The target is a 4'-phosphopantetheinyl transferase family protein from Streptomyces.

Target sequence: MSISHSEGRLACAFAAGRAIGVDVQRPADSLGAGLAHRLLRSHAPAVLVLPPAEAAETVAWVWTAQEACVKAAGSGLAGRPWAIDVAPGASRGRWGPYRWISLREYSHTPLSCAFEACREE

Starting minibinder sequence: MTEIEMVIKIAKGIRKIMKKKGYDLPIPTPEMLEKYQQIVYDVMDARLIFLKDRGNLVGVLFIFYDKEIAKDLEKLKKKVELERALN

A model of the two together, with the target as the first chain:
């Protein structure tokens, strides 16, 4: 099980026999270029040209996907979420044995979930 | 314990927690997973999602506007983990 909350919204994820993580976070009021570059790496320039509120929201979506992955892996303190490549605006992806999804249809607050992928056939 | 048995047990636990909050949800069954997601949406300002990966059931995601139930959800986690260990 993984649990996260922000601005009174609770997200809780339970897995059937596999690792799972969830993260929900309000966008920052102001986004520093250093943080954007750390989390987005080569994607940062495209995001930093956006209006400030839109840039902050984009970074928050990326961060929730990175955090959800690290939580699913069970090593949140050592997991280095910023090293996980998440493209701005992407709603799904893969990181190692994990799949992640950004739940844009179900939450206006940035919220992502990650879980161990089913075995490839 | 199978994946379907586990997600139904979790959904029953969430139903019990939400009954304390005044929500009267039906008892979930394996045959009604997609319908149950819609019922939760219609009855409460919430989302209950039976997560799938390539058609395989992964788990349950629950999204709700009340952090006060976090302790009840932790108790549900421990109960399900204990029952899985005994089976």
């Amino acid at each position: 099980m993984s649990i996260s909350h922000s601005e009174g919204r609770l997200a809780c994820a339970f897995a059937a026999g596999r690792a799972i993580g969830v993260d929900v976070q309000r966008p920052a009021d102001s986004l520093g270029a250093g943080l954007a570059h750390r989390l987005l790496r080569s994607h940062a320039p495209a995001v930093l040209v956006l209006p400030p509120a839109e840039a902050a929201e984009t970074v928050a979506w990326v961060w929730t996907a990175q955090e959800a992955c690290v939580k699913a892996a069970g090593s949140g303190l050592a997991g280095r979420p910023w090293a996980i490549d998440v493209a701005p605006g992407a709603s799904r992806g893969r990181w190692g044995p994990y799949r992640w999804i950004s739940l844009r249809e179900y939450s206006h607050t940035p919220l992502s979930c990650a879980f161990e992928a089913c075995r490839e056939e | 314990m199978t994946e379907i048995e586990m997600v139904i047990k979790i959904a029953k636990g969430i139903r019990k927690i939400m009954k304390k909050k005044g929500y009267d949800l039906p008892i979930p069954t394996p045959e009604m997973l997609e319908k149950y997601q819609q019922i939760v949406y219609d009855v409460m300002d919430a989302r209950l999602i039976f997560l799938k990966d390539r058609g395989n059931l992964v788990g349950v995601l629950f999204i709700f506007y009340d952090k006060e139930i976090a302790k009840d959800l932790e108790k549900l986690k421990k109960k399900v983990e204990l029952e899985r260990a005994l089976n």

Every structure and binding effect described here was predicted by computation, and none was measured.

## Mutant 1

For the K52I, I69S and L76F mutant, predicted affinity fell sharply relative to the starting design. Originally, the binder's I69 and L76, both in helix 3, rested on the target's L10 and F14, while K52 only grazed F115.

The mutant could not be placed reliably on the target, so its contacts are unknown. Putting a small polar serine in place of a hydrophobic side chain may have hurt, but no single mutation can be blamed. The starting design remained the template, the best design so far and the basis for the next mutant.

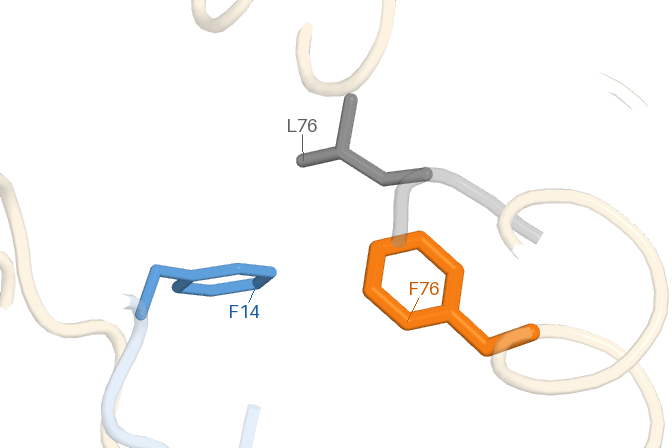
L76F near target F14, laid onto the earlier design's pose, with the old side chain gray, the new one orange and the target blue. Each close-up shows one of several predicted models, with close polar atoms joined by dashes; only those that persist from model to model count as bonds in the text.

## Mutant 2

Bearing M44G, A70E and R84E, the binder was predicted to bind more strongly. In helix 3, A70 had scarcely reached the target's I3 and L10, whereas the longer glutamate settled against I3. Position 84 loosened its contact with target G17, and loop position 44 had no lasting contact in either form.

Elsewhere, the binder's I14 met the target's F14, and its Q38 and V40 engaged target Y106, though I69 left L10. The broader coverage of these two aromatic residues may explain the gain. All three mutations entered the template.

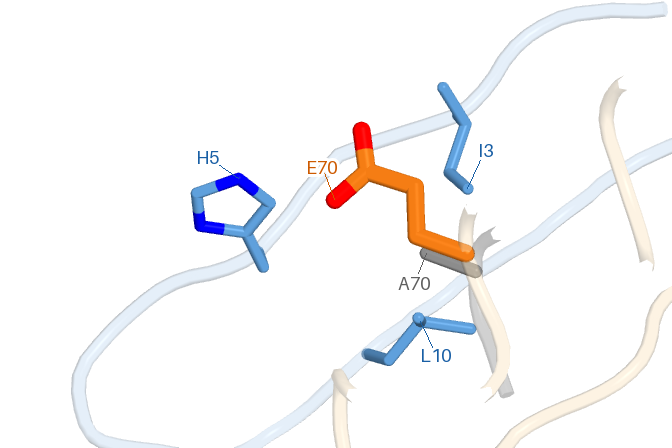
A70E with target residues I3, H5 and L10.

## Mutant 3

Here's what E3R and K67E did to this binder: they left predicted affinity about unchanged. In helix 1, R3 still lay against the target's A16, but brought a positive charge close to target R18. In helix 3, position 67 traded the target's H5 for G8. Together, the charge reversals offered no advantage, and neither was kept.

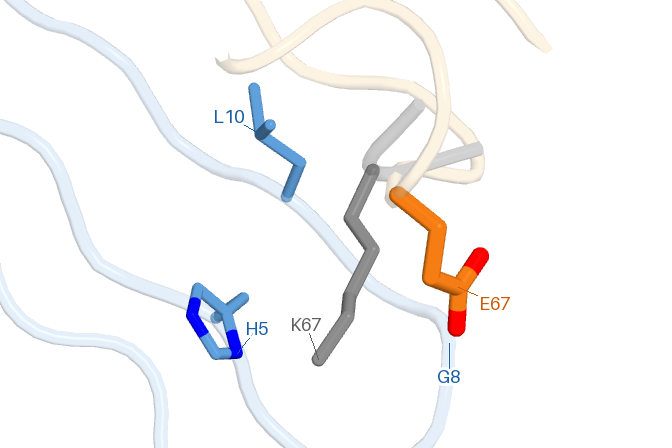
K67E beside the target's H5, G8 and L10.

## Mutant 4

E3N and R47S, applied to the template, yielded an equivalent binder in the prediction. N3 preserved the contact with target A16. In strand 2, R47 had leaned on the target's Y106 and hydrogen-bonded to its backbone, and the short serine did neither. That loss was apparently affordable, or was offset by a new contact between binder F62 and target L10. The template stayed.

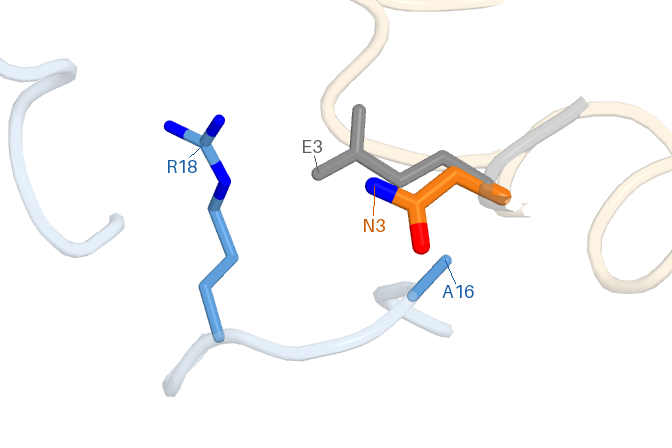
E3N near the target's A16 and R18.

## Mutant 5

Basically, F62I and I63P pushed predicted binding far upward. F62, at the end of strand 3, had shared a backbone hydrogen bond with the target's C12, while the binder's I63 sat on target L111. Now I62 took over L111, and P63 lay against target L10, giving both leucines nonpolar partners.

The binder shifted, with its G59 and L61 pairing with the backbones of target F14 and C12, jobs that V60 and F62 had held at the start. Proline lacks a backbone NH and often ends a strand, so it may have encouraged this one-residue slide in register, though the mutations were not tested separately. In helix 1, E3 gained a salt bridge to target R18, and I10 and A11 reached target M1 and F14. This mutant became the template.

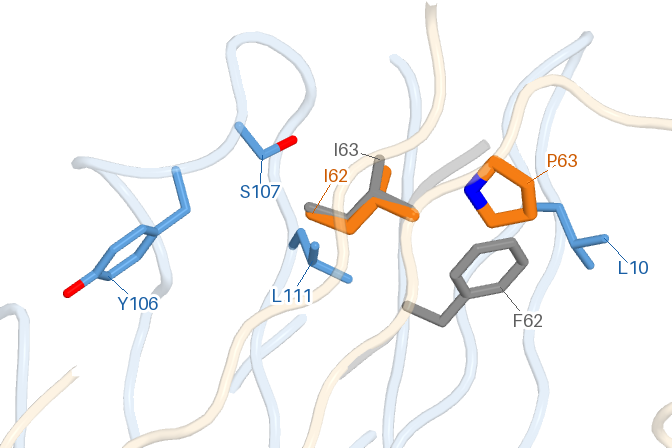
F62I and I63P with target L10, Y106, S107 and L111, the old binder laid onto the new pose.

## Mutant 6

With L61Q and K77R, computed affinity dropped far below the template's. L61 had paired with the backbone of target C12, but the glutamine hydrogen-bonded to target S107 instead. In helix 3, R77 kept the target's M1 and lost I3.

Strand 3 slid another step, leaving binder V60 paired with C12, and helix 1 lost its recently gained contacts. A polar side chain at 61 may have favored this less productive alignment. Both mutations were dropped.

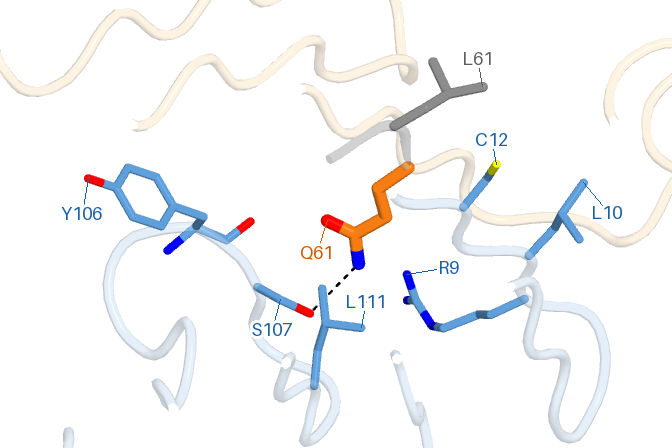
L61Q among target residues including C12, Y106, S107 and L111.

## Mutant 7

Carrying I62W, P63L and E70R, the binder was expected to bind much less strongly. W62 paired with the backbone of target C12, and L63 moved from the target's L10 to R9 and L111, recreating the starting arrangement there. R70 still touched target H5 and L10, but lacked the glutamate's hydrogen bond to H5.

Helix 1 again lost contacts with target R18, M1 and F14. The return to the old register plausibly explains much of the decline, and the template was retained.

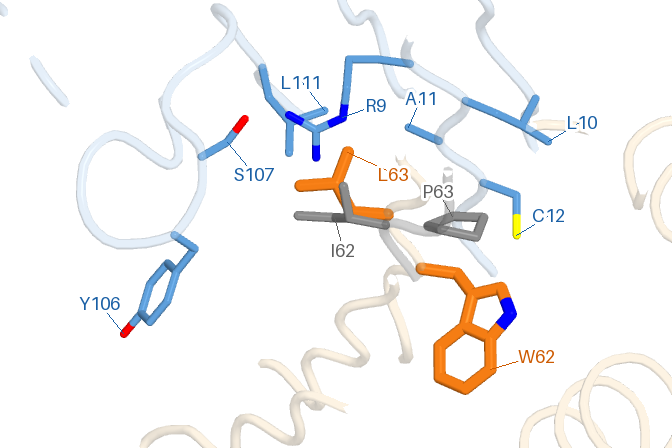
P63L and I62W with target residues including R9, L10, C12 and L111.

## Mutant 8

Here's what E74P and K77G did: they kept modelled affinity level. P74 touched the target's I3 as the glutamate had, while G77 gave up I3 and only brushed M1. Proline and glycine both tend to destabilize helices, yet no net penalty appeared. New contacts, including a backbone hydrogen bond between binder P63 and target L10, may have compensated. Neither mutation was adopted.

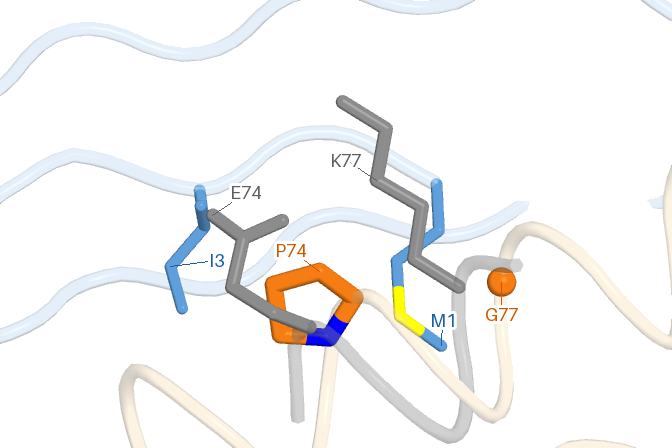
K77G and E74P beside target M1 and I3.

## Mutant 9

L51A, R54K and F64K yielded a binder predicted to match the template, which stayed in place. Shortening L51 in strand 2 removed its contact with target Y106, although the binder's R47 settled against that ring. In the loops, K54 remained on the target's R99, and K64 skimmed target G8, R9 and L10 as lightly as phenylalanine had. None of the three original side chains seemed essential.

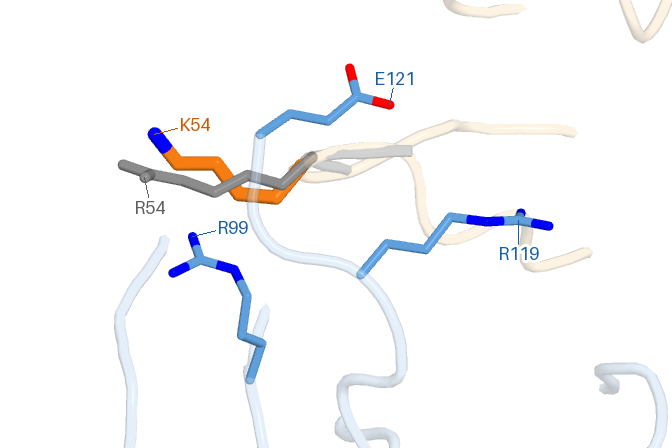
R54K with the target's R99, R119 and E121.

## Mutant 10

In short, G59Y, L61M and L73M pushed computed binding downward. Both strand 3 positions kept their backbone hydrogen bonds to target F14 and C12, and M73 added the target's L10 to its existing contacts with I3 and C12.

Helix 1 changed more: A11 and I14 left target F14 as M6 and V7 moved onto it. Replacing a glycine with a bulky tyrosine may have disturbed the fit around that ring, though either methionine could have contributed. The mutant was set aside.

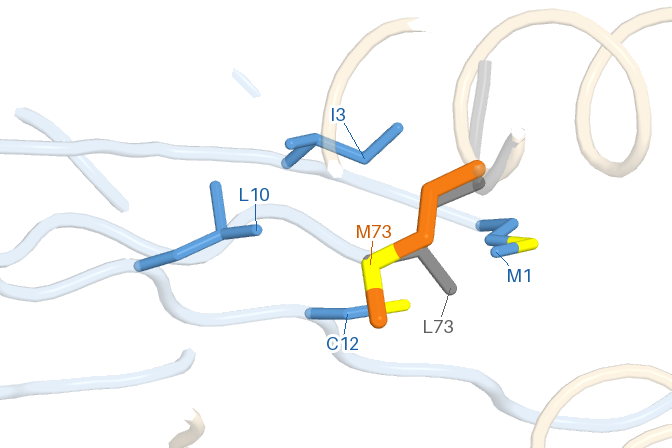
L73M amid target M1, I3, L10 and C12.

## Mutant 11

For the L48V and I62Y mutant, predicted affinity stayed level. In strand 2, the shorter V48 lost touch with target F14. Y62 kept the target's L111, spread across R9, L10 and A11, and hydrogen-bonded to S107. Position 62 could evidently accommodate an aromatic ring, but gains and losses may have cancelled, and the template did not change.

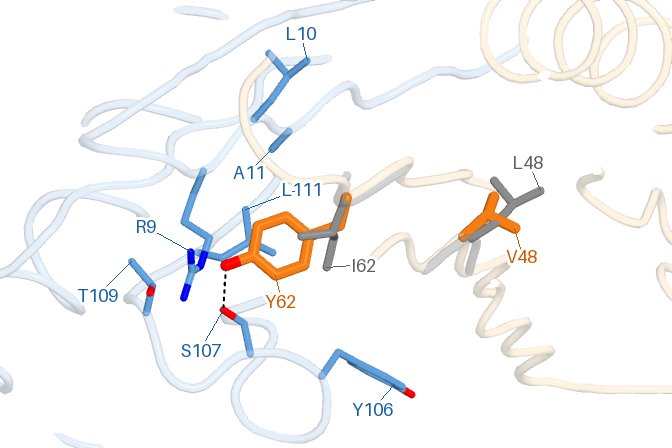
I62Y and L48V with target residues including R9, L10, A11, S107 and L111.

## Mutant 12

Bearing E3K, L61Y and E81Y, the binder bound less strongly in the prediction. E3 had formed salt bridges with the target's R18 and R119, whereas K3 rested on A16 with its positive charge near R18. Y61 kept the backbone bond to target C12, and Y81 lost a marginal contact with target M1.

The binder's I10, A11 and D53 also lost packing against target M1, F14 and R99. Charge repulsion and added bulk in strand 3 were both possible causes, which this mutant alone could not separate. It was discarded.

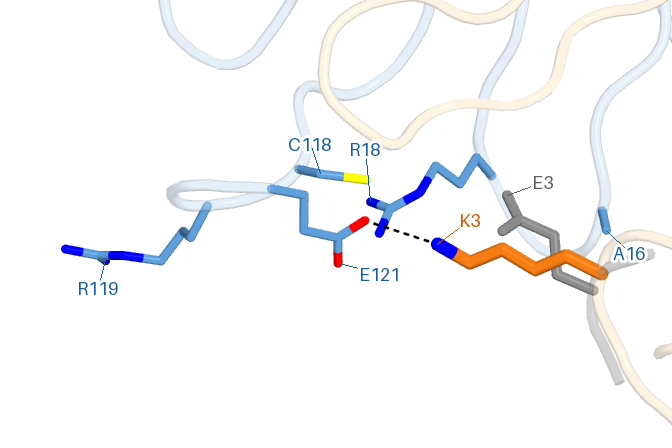
E3K near target A16, R18, C118, R119 and E121.

## Mutant 13

Here's what came of F64V and E74R: expected affinity hardly moved. Loop position 64 went from a faint contact to no steady one, and R74 lay on target I3 just as glutamate had, suggesting that this contact did not depend on charge. The binder's Y65 and E70 lost hydrogen bonds to target G8 and H5 without evident cost. The template stood.

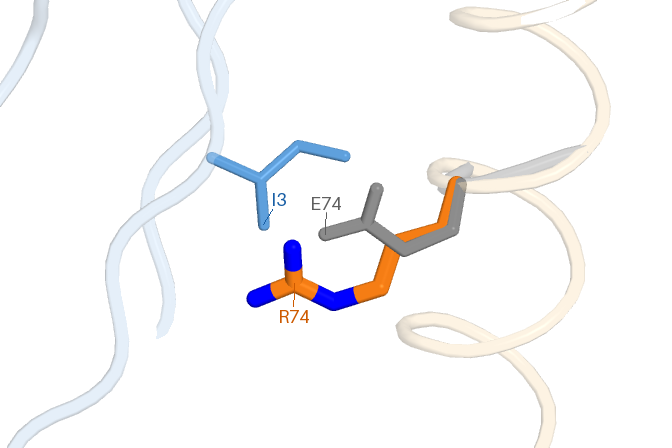
E74R next to the target's I3.

## Mutant 14

Applying Q38S, G55D and Y65L gave a binder computed to be on a par with the template. In strand 1, the shorter S38 lost the hydrogen bond to target Y106, while loop position 55 stayed at the fringe. L65 retained the target's G8 and L10, but gave up H5, R9 and the backbone bond to G8. These interactions appeared dispensable, but nothing was carried forward.

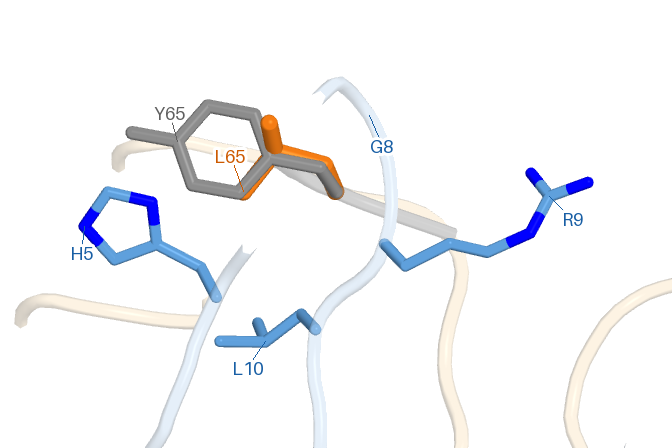
Y65L with target H5, G8, R9 and L10.

## Mutant 15

Basically, E3D, V7Y and G55R moved predicted binding neither way. The shorter D3 lost the salt bridges to target R18 and R119 and rested on A16. Where valine had hardly reached the target, Y7 covered its F14, A15 and A16 and hydrogen-bonded to the A16 backbone. R55 met target E121. The new contacts may simply have balanced the lost ones, and the template was kept.

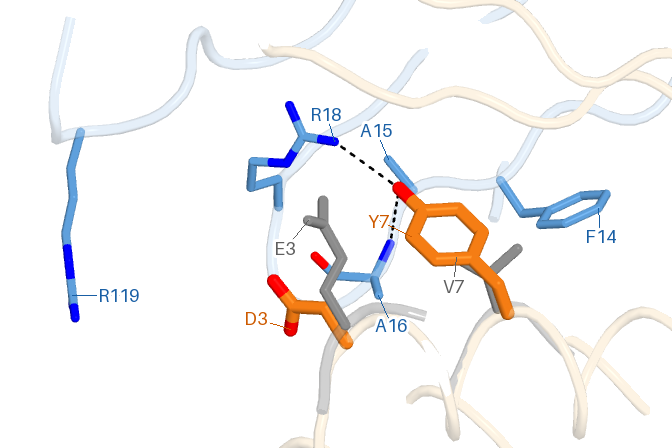
V7Y and E3D beside target F14, A15, A16, R18 and R119.

## Mutant 16

With L76Y and V80Q, modelled affinity held steady. Both helix 3 positions had touched the target's M1. Tyrosine continued to do so, but the polar glutamine did not. The methionine apparently did not need every one of its nonpolar neighbors. Neither mutation joined the template.

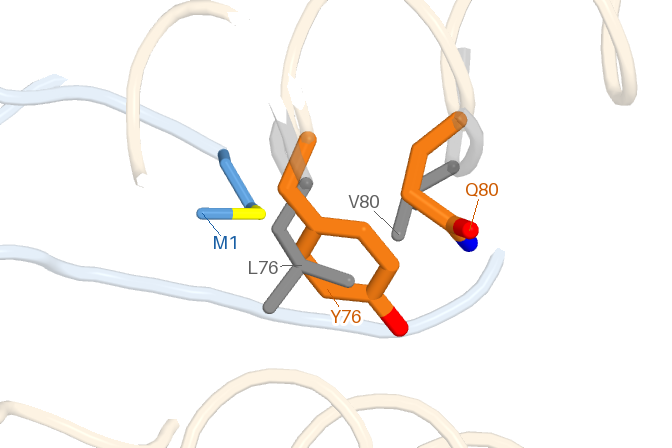
L76Y and V80Q around target M1.

## Mutant 17

Carrying A11M, N56E and I69K, the binder was predicted to bind far more weakly. In the template, A11 and I69 sat against the target's F14 and L10, while N56, at the start of strand 3, hydrogen-bonded to target R18 and the backbones of C118 and R119.

No trustworthy pose emerged, so explanations are tentative. Methionine could crowd F14, glutamate lacks asparagine's hydrogen-bond-donating amide, and lysine would bring a charge to a hydrophobic contact. All three were dropped.

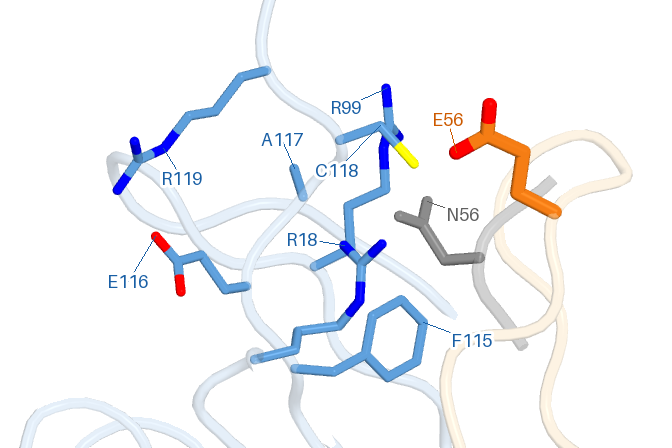
N56E with target residues including R18, F115, C118 and R119.

## Mutant 18

Here's what E3K and I69L did: they left computed affinity much the same. L69 preserved the hydrophobic contact with target L10. K3 again forfeited the salt bridges and approached target R18, while the binder's V7 gained the target's F14, A15 and A16. Since E3K was tolerated here, mutant 12's decline more likely involved L61Y or E81Y. The template was unchanged.

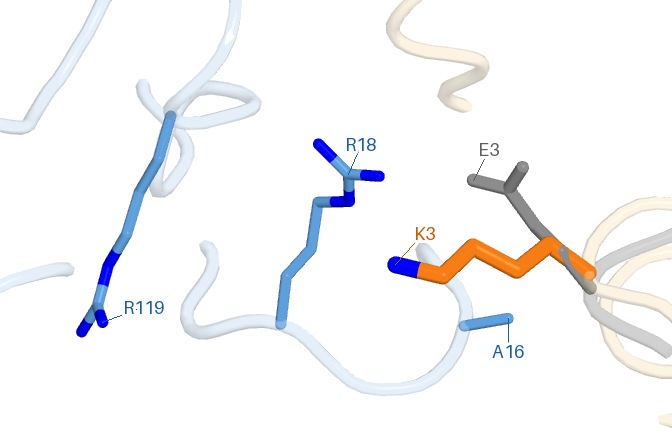
E3K beside the target's A16, R18 and R119.

## Mutant 19

P63R, Y65A and V80A yielded a binder predicted to be equivalent to the template. R63 stayed on target L10 and bonded to its backbone, so proline was not indispensable in this setting. A65 kept the backbone bond to target G8 while losing H5 and L10, and A80 no longer reached target M1. These mutations were not kept.

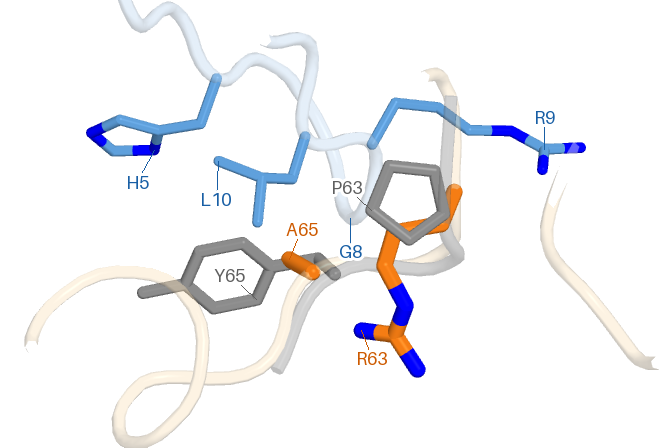
Y65A and P63R with target H5, G8, R9 and L10.

## What this target wants

The best design was mutant 5, which carried M44G, F62I, I63P, A70E and R84E. It was predicted to bind far better than the start, with a confidently modelled interface.

Final sequence: MTEIEMVIKIAKGIRKIMKKKGYDLPIPTPEMLEKYQQIVYDVGDARLIFLKDRGNLVGVLIPFYDKEIEKDLEKLKKKVELEEALN

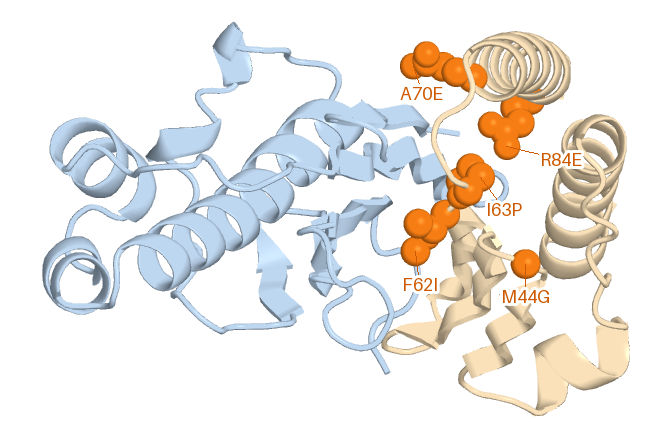
The final complex, with the target pale blue, the binder pale orange and side chains that differ from the start as orange spheres.

The predictions favor a binder strand in a particular register, with G59 and L61 bonded to the backbones of target F14 and C12. Isoleucine at 62 and proline at 63 established it together, facing target L111 and L10, although tyrosine at 62 and arginine at 63 were each tolerated. Every mutant that replaced L61 fared worse, always in company with other mutations.

Around that strand, the models favor nonpolar cover: the binder's I10, A11, I14 and F50 on target F14, L73 on target I3 and C12, V40 and I49 on target Y106, and isoleucine or leucine at 69 near target L10. Polar partners complete the interface, with binder D53 salt-bridging target R92 and R99, and N56 hydrogen-bonding around target R18, C118 and R119.

Binder positions 3, 64, 65, 74 and 80 were forgiving, and extra contacts alone did not ensure better predicted binding. The changes to avoid, judging from combined mutations, are those that move strand 3 out of this register, add bulk at 11 or 59, put an acid at 56, or make 69 polar.